Researcher: The target is Carrier domain-containing protein, from Gemmataceae; the sequence may be one domain of it.
Target sequence: MSSYAVYVGVGLLVSLYLLAKWRRRMFEEQFPPISDAEFLALCTPGTDPKVALKVRRIVADHFAVEYERVYPSTRFIEDLGAD
Starting binder, a 70-residue minibinder: PNYDPLVHGIANAKDDAELVKKLYQAFKEEGPSKEAKRELAKDLKEILKMEMIEEVREVIKEIIAELEAQ

The predicted pose of the binder on its target:
Amino acid sequence: MSSYAVYVGVGLLVSLYLLAKWRRRMFEEQFPPISDAEFLALCTPGTDPKVALKVRRIVADHFAVEYERVYPSTRFIEDLGAD
Amino acid sequence: PNYDPLVHGIANAKDDAELVKKLYQAFKEEGPSKEAKRELAKDLKEILKMEMIEEVREVIKEIIAELEAQ
């Protein structure tokens, strides 16, 4: 196996690791933690709190994201990597 | 009980069939009334007017059929 191929492979893995780390950091800066009360205040008026918070939990668990960083305006598909 | 947040969650999951299934499972676990099932089916029919991948469209259609059979 050529030294060039090993070097390129290691460089790719390091680059992917750094990209993943920076995407996580950017996500954490864009979505600081908020309480349930703050979350509900951002919801459309008339939203049932019990149902909204249940959805918040399901989304957090589904995307493996901290519960406190899930926002009502989070476009789960666009903001959490669902493209 | 007002299920609007769950309906909005499904609409935002238009490219994620597994999330749609999880939200529907949560709806079933709440023990919804027959009227709540009819309302969800109506709301899901409106969601089907949106663009989405075919897998999600098929899941939503199956959910509607299940709700209307109950």

Modeller: Whether each swap strengthens, weakens or leaves binding alone is a computed judgement, and the structures are computed too; nothing here is measured.

Researcher: Start with A26V, on the binder's helix 2. Is binding to the target tightened or loosened?

Modeller: Loosened, by the look of the prediction. In the baseline, A26 sits against the target's K54. The V26 mutant gives no reliable placement, so its own contacts can't be read. A plausible reason is size: the branched side chain may need more room than A26 takes up. The baseline keeps A26.

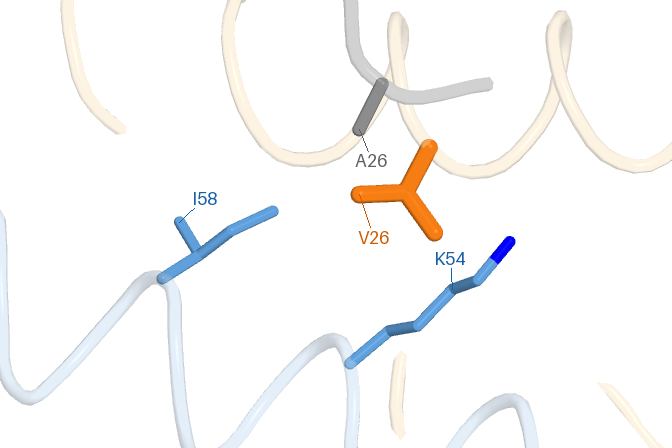
A26V, with the old side chain in gray, the new one in orange and the target's K54 and I58 in blue. Only one of the repeated predictions is pictured each time, with dashes for its possible hydrogen bonds; the text counts only contacts that most of the models share.

Researcher: Next is K22L, also on helix 2. Is predicted binding lost?

Modeller: Yes, and by a large margin. K22 lies against the target's H62 and hydrogen-bonds to it. L22 can't make that bond, because its side chain is purely hydrocarbon, and this probably contributes to the drop. The mutant's pose is too uncertain to show what replaces the old contact. K22 stays.

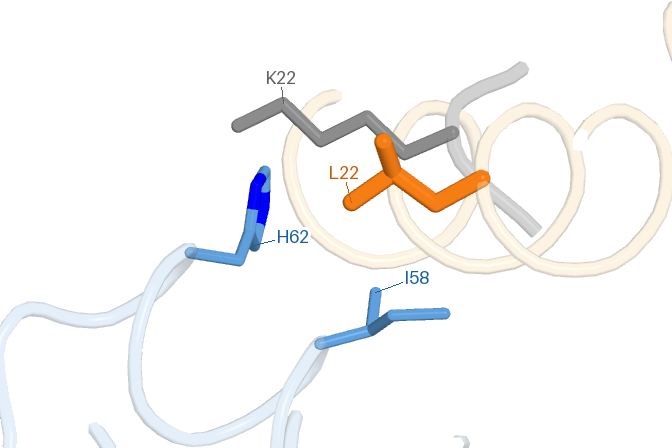
K22L, laid onto the earlier design's pose, with the target's I58 and H62.

Researcher: Should I expect L19F, near the start of helix 2, to leave binding intact or change it?

Modeller: Change it, for the worse, according to the prediction. L19 rests on H62 and F63 of the target. F19 is still hydrophobic, but it is bulkier and flat, so the likeliest problem is fit rather than polarity. That remains a guess, since the model finds no dependable pose for the mutant. The baseline keeps L19.

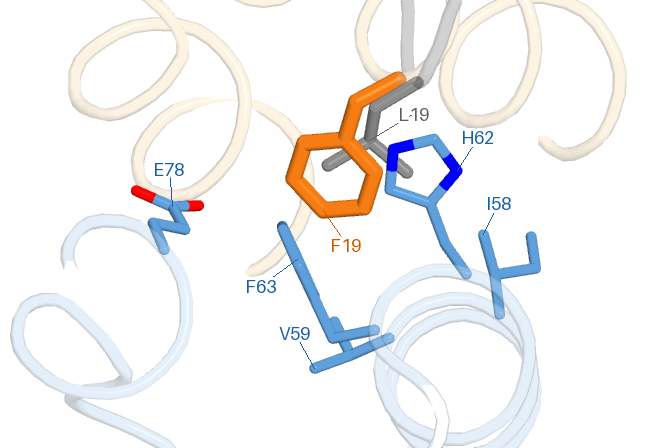
L19F, with the target's I58, V59, H62, F63 and E78.

Researcher: What is the expected binding outcome of L23R, one helical turn further along?

Modeller: Probably much diminished binding. L23 packs against the target's V55 and I58, both nonpolar. R23 brings a positive charge to that greasy surface, which likely costs more than its extra length can repay. No trustworthy pose emerges, so any new contacts are unknown. L23 stays.

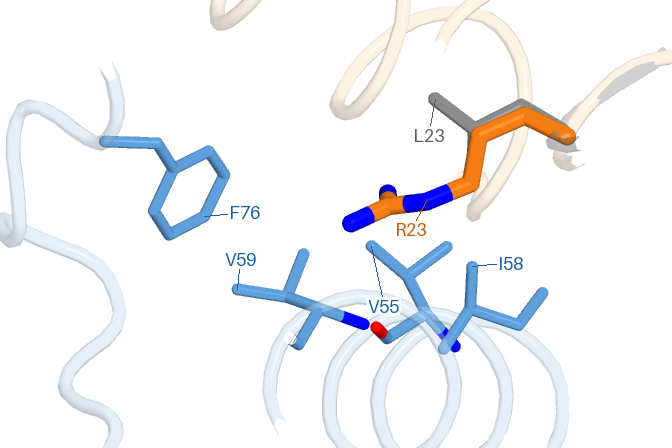
L23R, laid onto the earlier design's pose, with the target's V55, I58, V59 and F76.

Researcher: Moving to helix 1, is binding tightened or loosened with N12Q?

Modeller: Tightened, and by a lot, in the prediction. N12 only packs on the target's F76. Q12 keeps that contact, adds packing on R75, and its side chain hydrogen-bonds to the backbone of T74 and F76. The same amide on a longer side chain probably explains the extra reach. At the binder's first residues, P1 now packs on D48, while N2 gains hydrogen bonds at P45 and G46. N12Q is carried forward, so the baseline now has Q12.

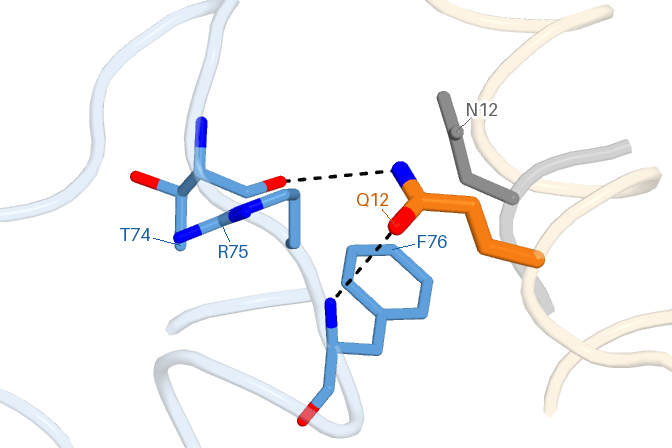
N12Q, with the target's T74, R75 and F76.

Researcher: Back to helix 2 on that new baseline, with K22I. Is binding lost?

Modeller: Yes, predicted binding falls sharply. K22 now packs on the target's I58 as well as hydrogen-bonding to H62. I22 is hydrophobic and could suit I58, but it can't hydrogen-bond to H62. As with K22L, losing that polar partner is a reasonable explanation, though the mutant's pose is unreliable. K22 remains.

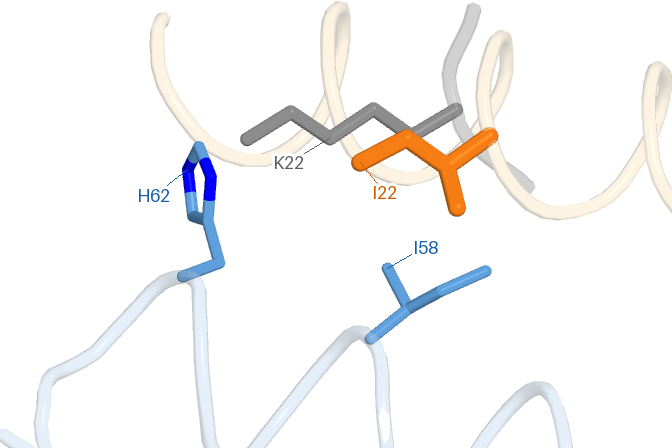
K22I, laid onto the earlier design's pose, with the target's I58 and H62.

Researcher: Should I expect L23F to leave binding intact, or change it?

Modeller: Change it, for the better, in the prediction. L23 touches V55 and I58 of the target; F23 keeps both and extends to V59 and F76. A larger hydrophobic side chain seems to suit this nonpolar patch, where the charged R23 did not. Elsewhere, the binder's L6 picks up packing on the target's V51. L23F is carried forward, giving a baseline with Q12 and F23.

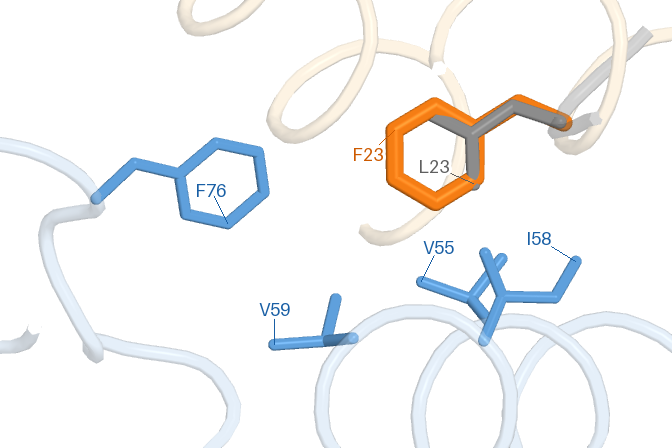
L23F, with the target's V55, I58, V59 and F76.

Researcher: What is the expected outcome of P1K, at the very start of the binder?

Modeller: Probably unchanged binding. P1 sits in a loop and packs on the target's D48. K1 gives up that packing and instead forms a backbone-to-backbone hydrogen bond with G46. The exchange may roughly balance. Although K1 and D48 carry opposite charges, the model shows no salt bridge between them. The baseline keeps P1.

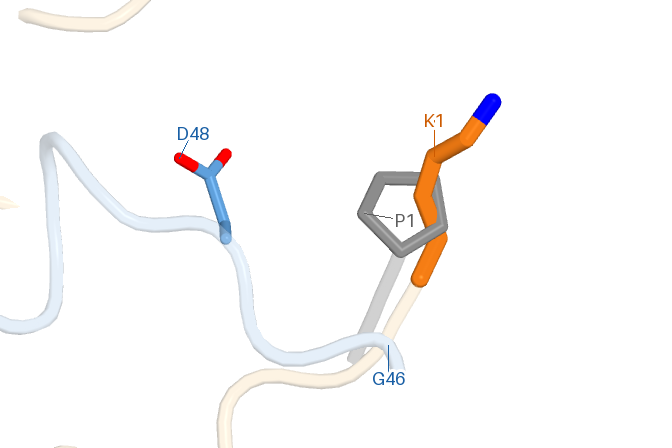
P1K, with the target's G46 and D48.

Researcher: Now L19F again, this time beside Q12 and F23. Is binding tightened or loosened?

Modeller: Loosened, by a large margin in the prediction. In this baseline, L19 packs on F76 of the target as well as H62 and F63. F19 again yields no dependable pose. Its greater bulk is still the simplest suspect, and the two changes already carried forward don't make it any more acceptable. L19 stays.

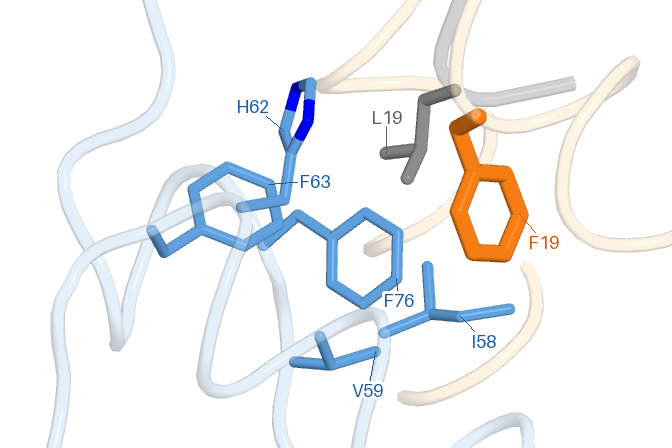
L19F on the updated baseline, laid onto the earlier design's pose, with the target's I58, V59, H62, F63 and F76.

Researcher: Is binding lost with Q12N, which puts the original residue back on helix 1?

Modeller: Yes, predicted binding declines. N12 still packs on the target's F76, but the contact with R75 goes, as do the side chain's hydrogen bonds to the backbone of T74 and F76. The shorter side chain probably can't reach them. This is the reverse of N12Q, and it points the same way with F23 present. The baseline keeps Q12.

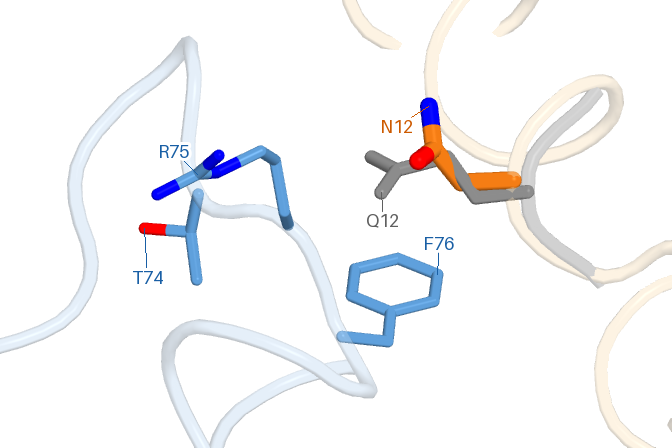
Q12N, with the target's T74, R75 and F76.

Researcher: Should I expect Q12Y to leave binding intact, or change it?

Modeller: Change it, for the worse, in the prediction. Y12 packs on I77 and E78 of the target instead of R75 and F76, and Q12's hydrogen bonds to the target's backbone disappear. Some neighbouring contacts go too: D4 with T44, P5 with A52 and L19 with F76. The large aromatic ring appears to be a poor substitute for the amide here. Q12 stays.

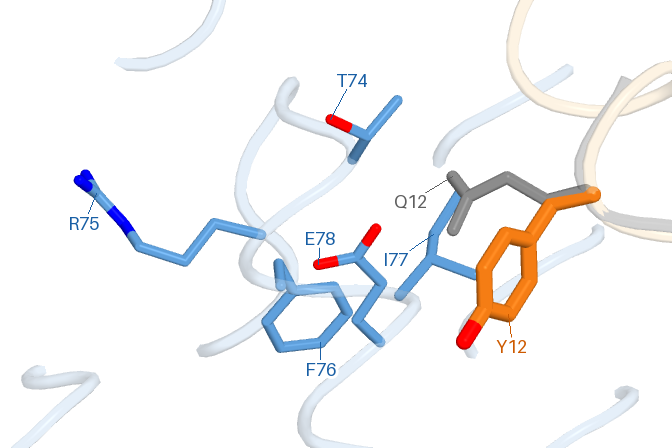
Q12Y, with the target's T74, R75, F76, I77 and E78.

Researcher: What is the expected outcome of F27L on helix 2?

Modeller: Probably much diminished binding. F27 makes only marginal contact with the target's V51, and L27 has no lasting contact at all. Around it, P5 gains V51 and E30 gains a salt bridge with K50, while N2 and Y3 lose contacts with D48 and D4 loses its hydrogen bond to T44. These changes don't clearly explain so large a drop. F27 stays.

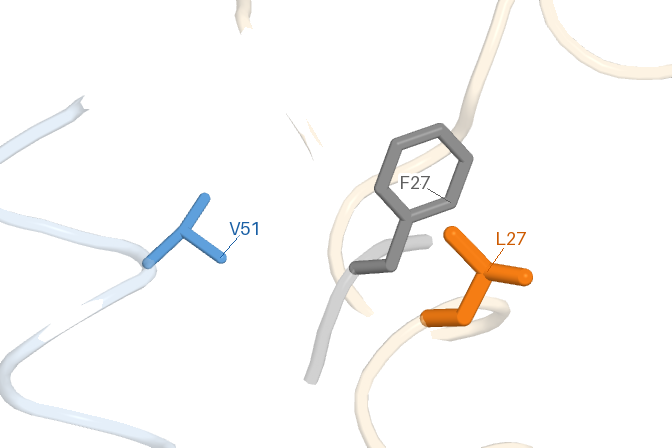
F27L, with the target's V51.

Researcher: With N2T, in the loop before helix 1, is binding tightened or loosened?

Modeller: Seemingly neither, in the prediction. T2 keeps the backbone-to-backbone hydrogen bonds with G46 and D48, and the hydrogen bond to T47. What goes is N2's side-chain hydrogen bond to the backbone of P45 and its packing on T47. The bonds that survive may be enough to hold this end in place. The baseline keeps N2.

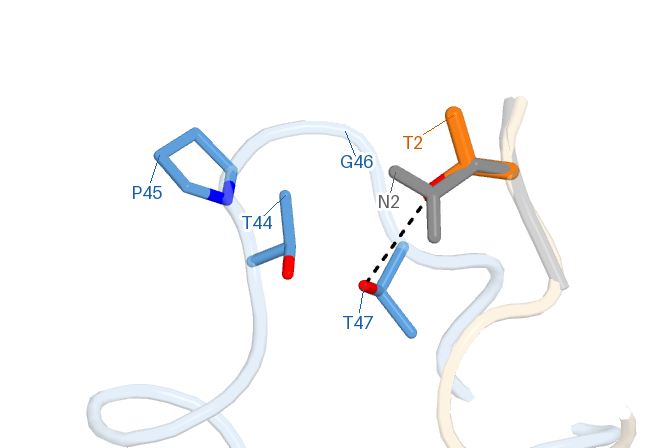
N2T, with the target's T44, P45, G46 and T47.

Researcher: Is binding lost with P1Q?

Modeller: No, it's predicted to be preserved. P1 and Q1 both pack on the target's D48, so the contact hardly changes. Q1's polar side chain finds no hydrogen bond there in the model. As with P1K, this end of the binder seems tolerant. P1 stays.

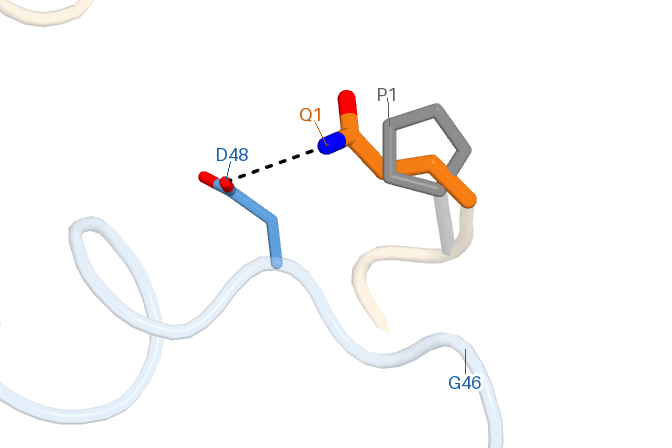
P1Q, with the target's G46 and D48.

Researcher: Should I expect A26L to leave binding intact, or change it?

Modeller: Change it, for the worse, in the prediction. L26 keeps A26's contact with K54 and adds I58, and D16 gains packing on H62. Against that, N2 and Y3 lose contacts with D48, and D4 loses its hydrogen bond to T44. Like V26, L26 is larger than A26, so the extra bulk may disturb the fit elsewhere. A26 stays.

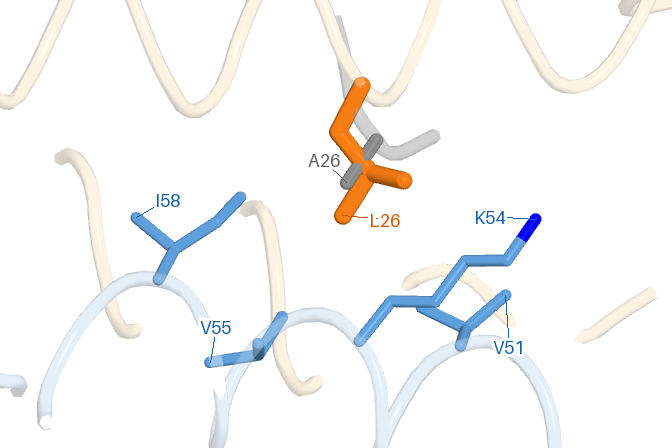
A26L, with the target's V51, K54, V55 and I58.

Researcher: What is the expected outcome of K14L, in the loop between the first two helices?

Modeller: Probably unchanged binding. K14 only grazes the target's I77, and L14 makes no stable contact. Q12 loses its packing on R75, yet the prediction barely moves. With so little contact to begin with, there is probably not much to lose. The baseline keeps K14.

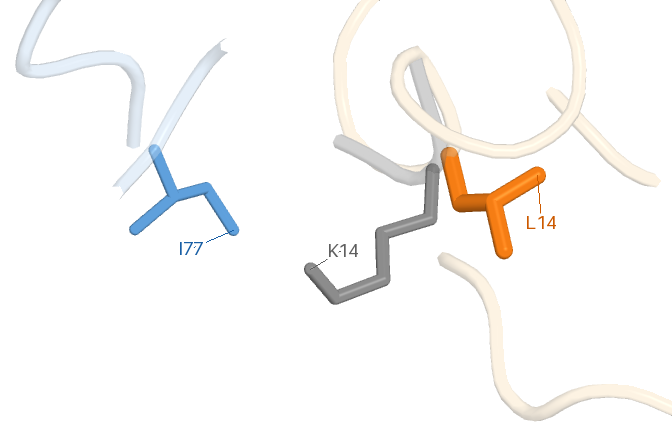
K14L, with the target's I77.

Researcher: On helix 1, is binding tightened or loosened with G9W?

Modeller: Tightened, by the look of the prediction. G9 has no side chain and scarcely meets the target's F76. W9 packs on F39, V55, R56, V59, V70, P72 and F76, and hydrogen-bonds to the backbone of T74. A large aromatic side chain probably fills space that G9 leaves open. Y3 trades its contacts with D48 and V51 for backbone hydrogen bonds with T44. G9W is carried forward, so the baseline now has W9, Q12 and F23.

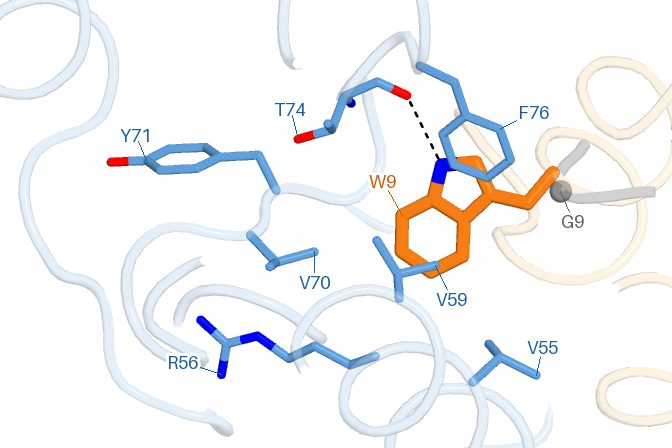
G9W, with the target's V55, R56, V59, V70, Y71, T74 and F76.

Researcher: Is binding lost with L19R?

Modeller: Yes, predicted binding declines. R19 still packs on the target's H62, F63 and F76, and even gains a hydrogen bond to H62. But D16 loses its own hydrogen bond to H62, so one polar contact replaces another. Placing a long, charged side chain against F63 and F76 is a likely cost. L19 stays.

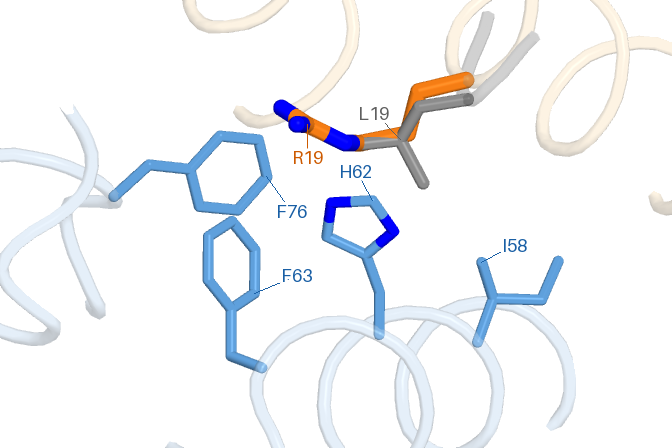
L19R, with the target's I58, H62, F63 and F76.

Researcher: Should I expect W9L to leave binding intact, or change it?

Modeller: Change it, much for the worse, in the prediction. L9 holds on to V55, V59 and F76 of the target, but loses F39, R56, V70 and P72, along with the hydrogen bond to T74's backbone. Q12 loses its bond to T74 as well. L9 is hydrophobic but smaller, and can't hydrogen-bond through its side chain, which probably explains much of the drop. W9 stays.

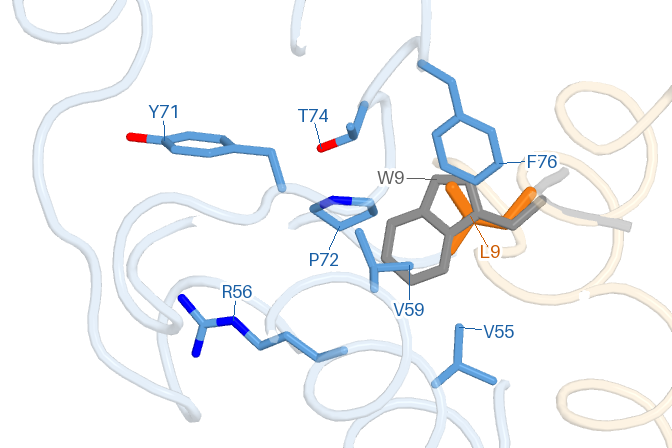
W9L, with the target's V55, R56, V59, Y71, P72, T74 and F76.

Researcher: Which design is best overall?

Modeller: The baseline with G9W, N12Q and L23F, which is predicted to bind far better than the start.
Final design: PNYDPLVHWIAQAKDDAELVKKFYQAFKEEGPSKEAKRELAKDLKEILKMEMIEEVREVIKEIIAELEAQ

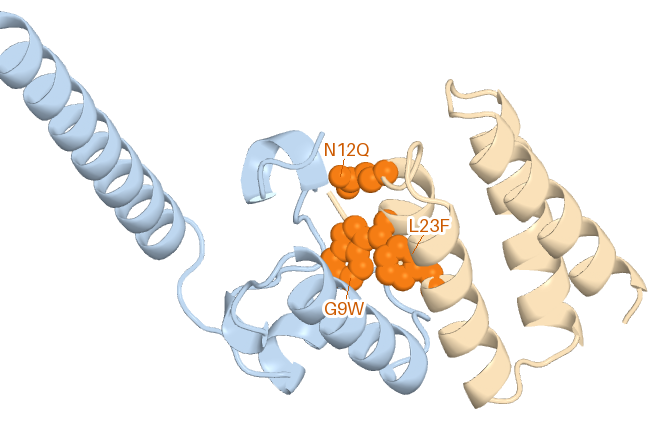
The whole final complex, with the target in pale blue, the binder in pale orange and the side chains that differ from the start as orange spheres.

Researcher: So what does this target want from a binder?

Modeller: The predictions favor a large aromatic at position 9, facing the nonpolar surface around the target's V55, V59 and F76; L9 falls well short of W9. Position 12 wants a side chain that reaches the backbone of T74 and F76: Q12 does, N12 is too short, and Y12 loses those bonds. Position 23 favors a big hydrophobic such as F23, and a charge there is costly.

Position 19 favors L19 over both the bulkier F19 and the charged R19. Position 22 favors K22, which can hydrogen-bond to the target's H62; L22 and I22 cannot. At position 26, beside K54, small A26 beats V26 and L26. F27 is best kept, though its contacts don't say why. Positions 1, 2 and 14 tolerate the swaps tried, so they offer little to gain so far.

The things to avoid are charge against the nonpolar patch, greasy side chains in place of K22, and extra bulk where the fit already looks close. More contact isn't always better: L26 touches more of the target than A26 and is still predicted to bind less well.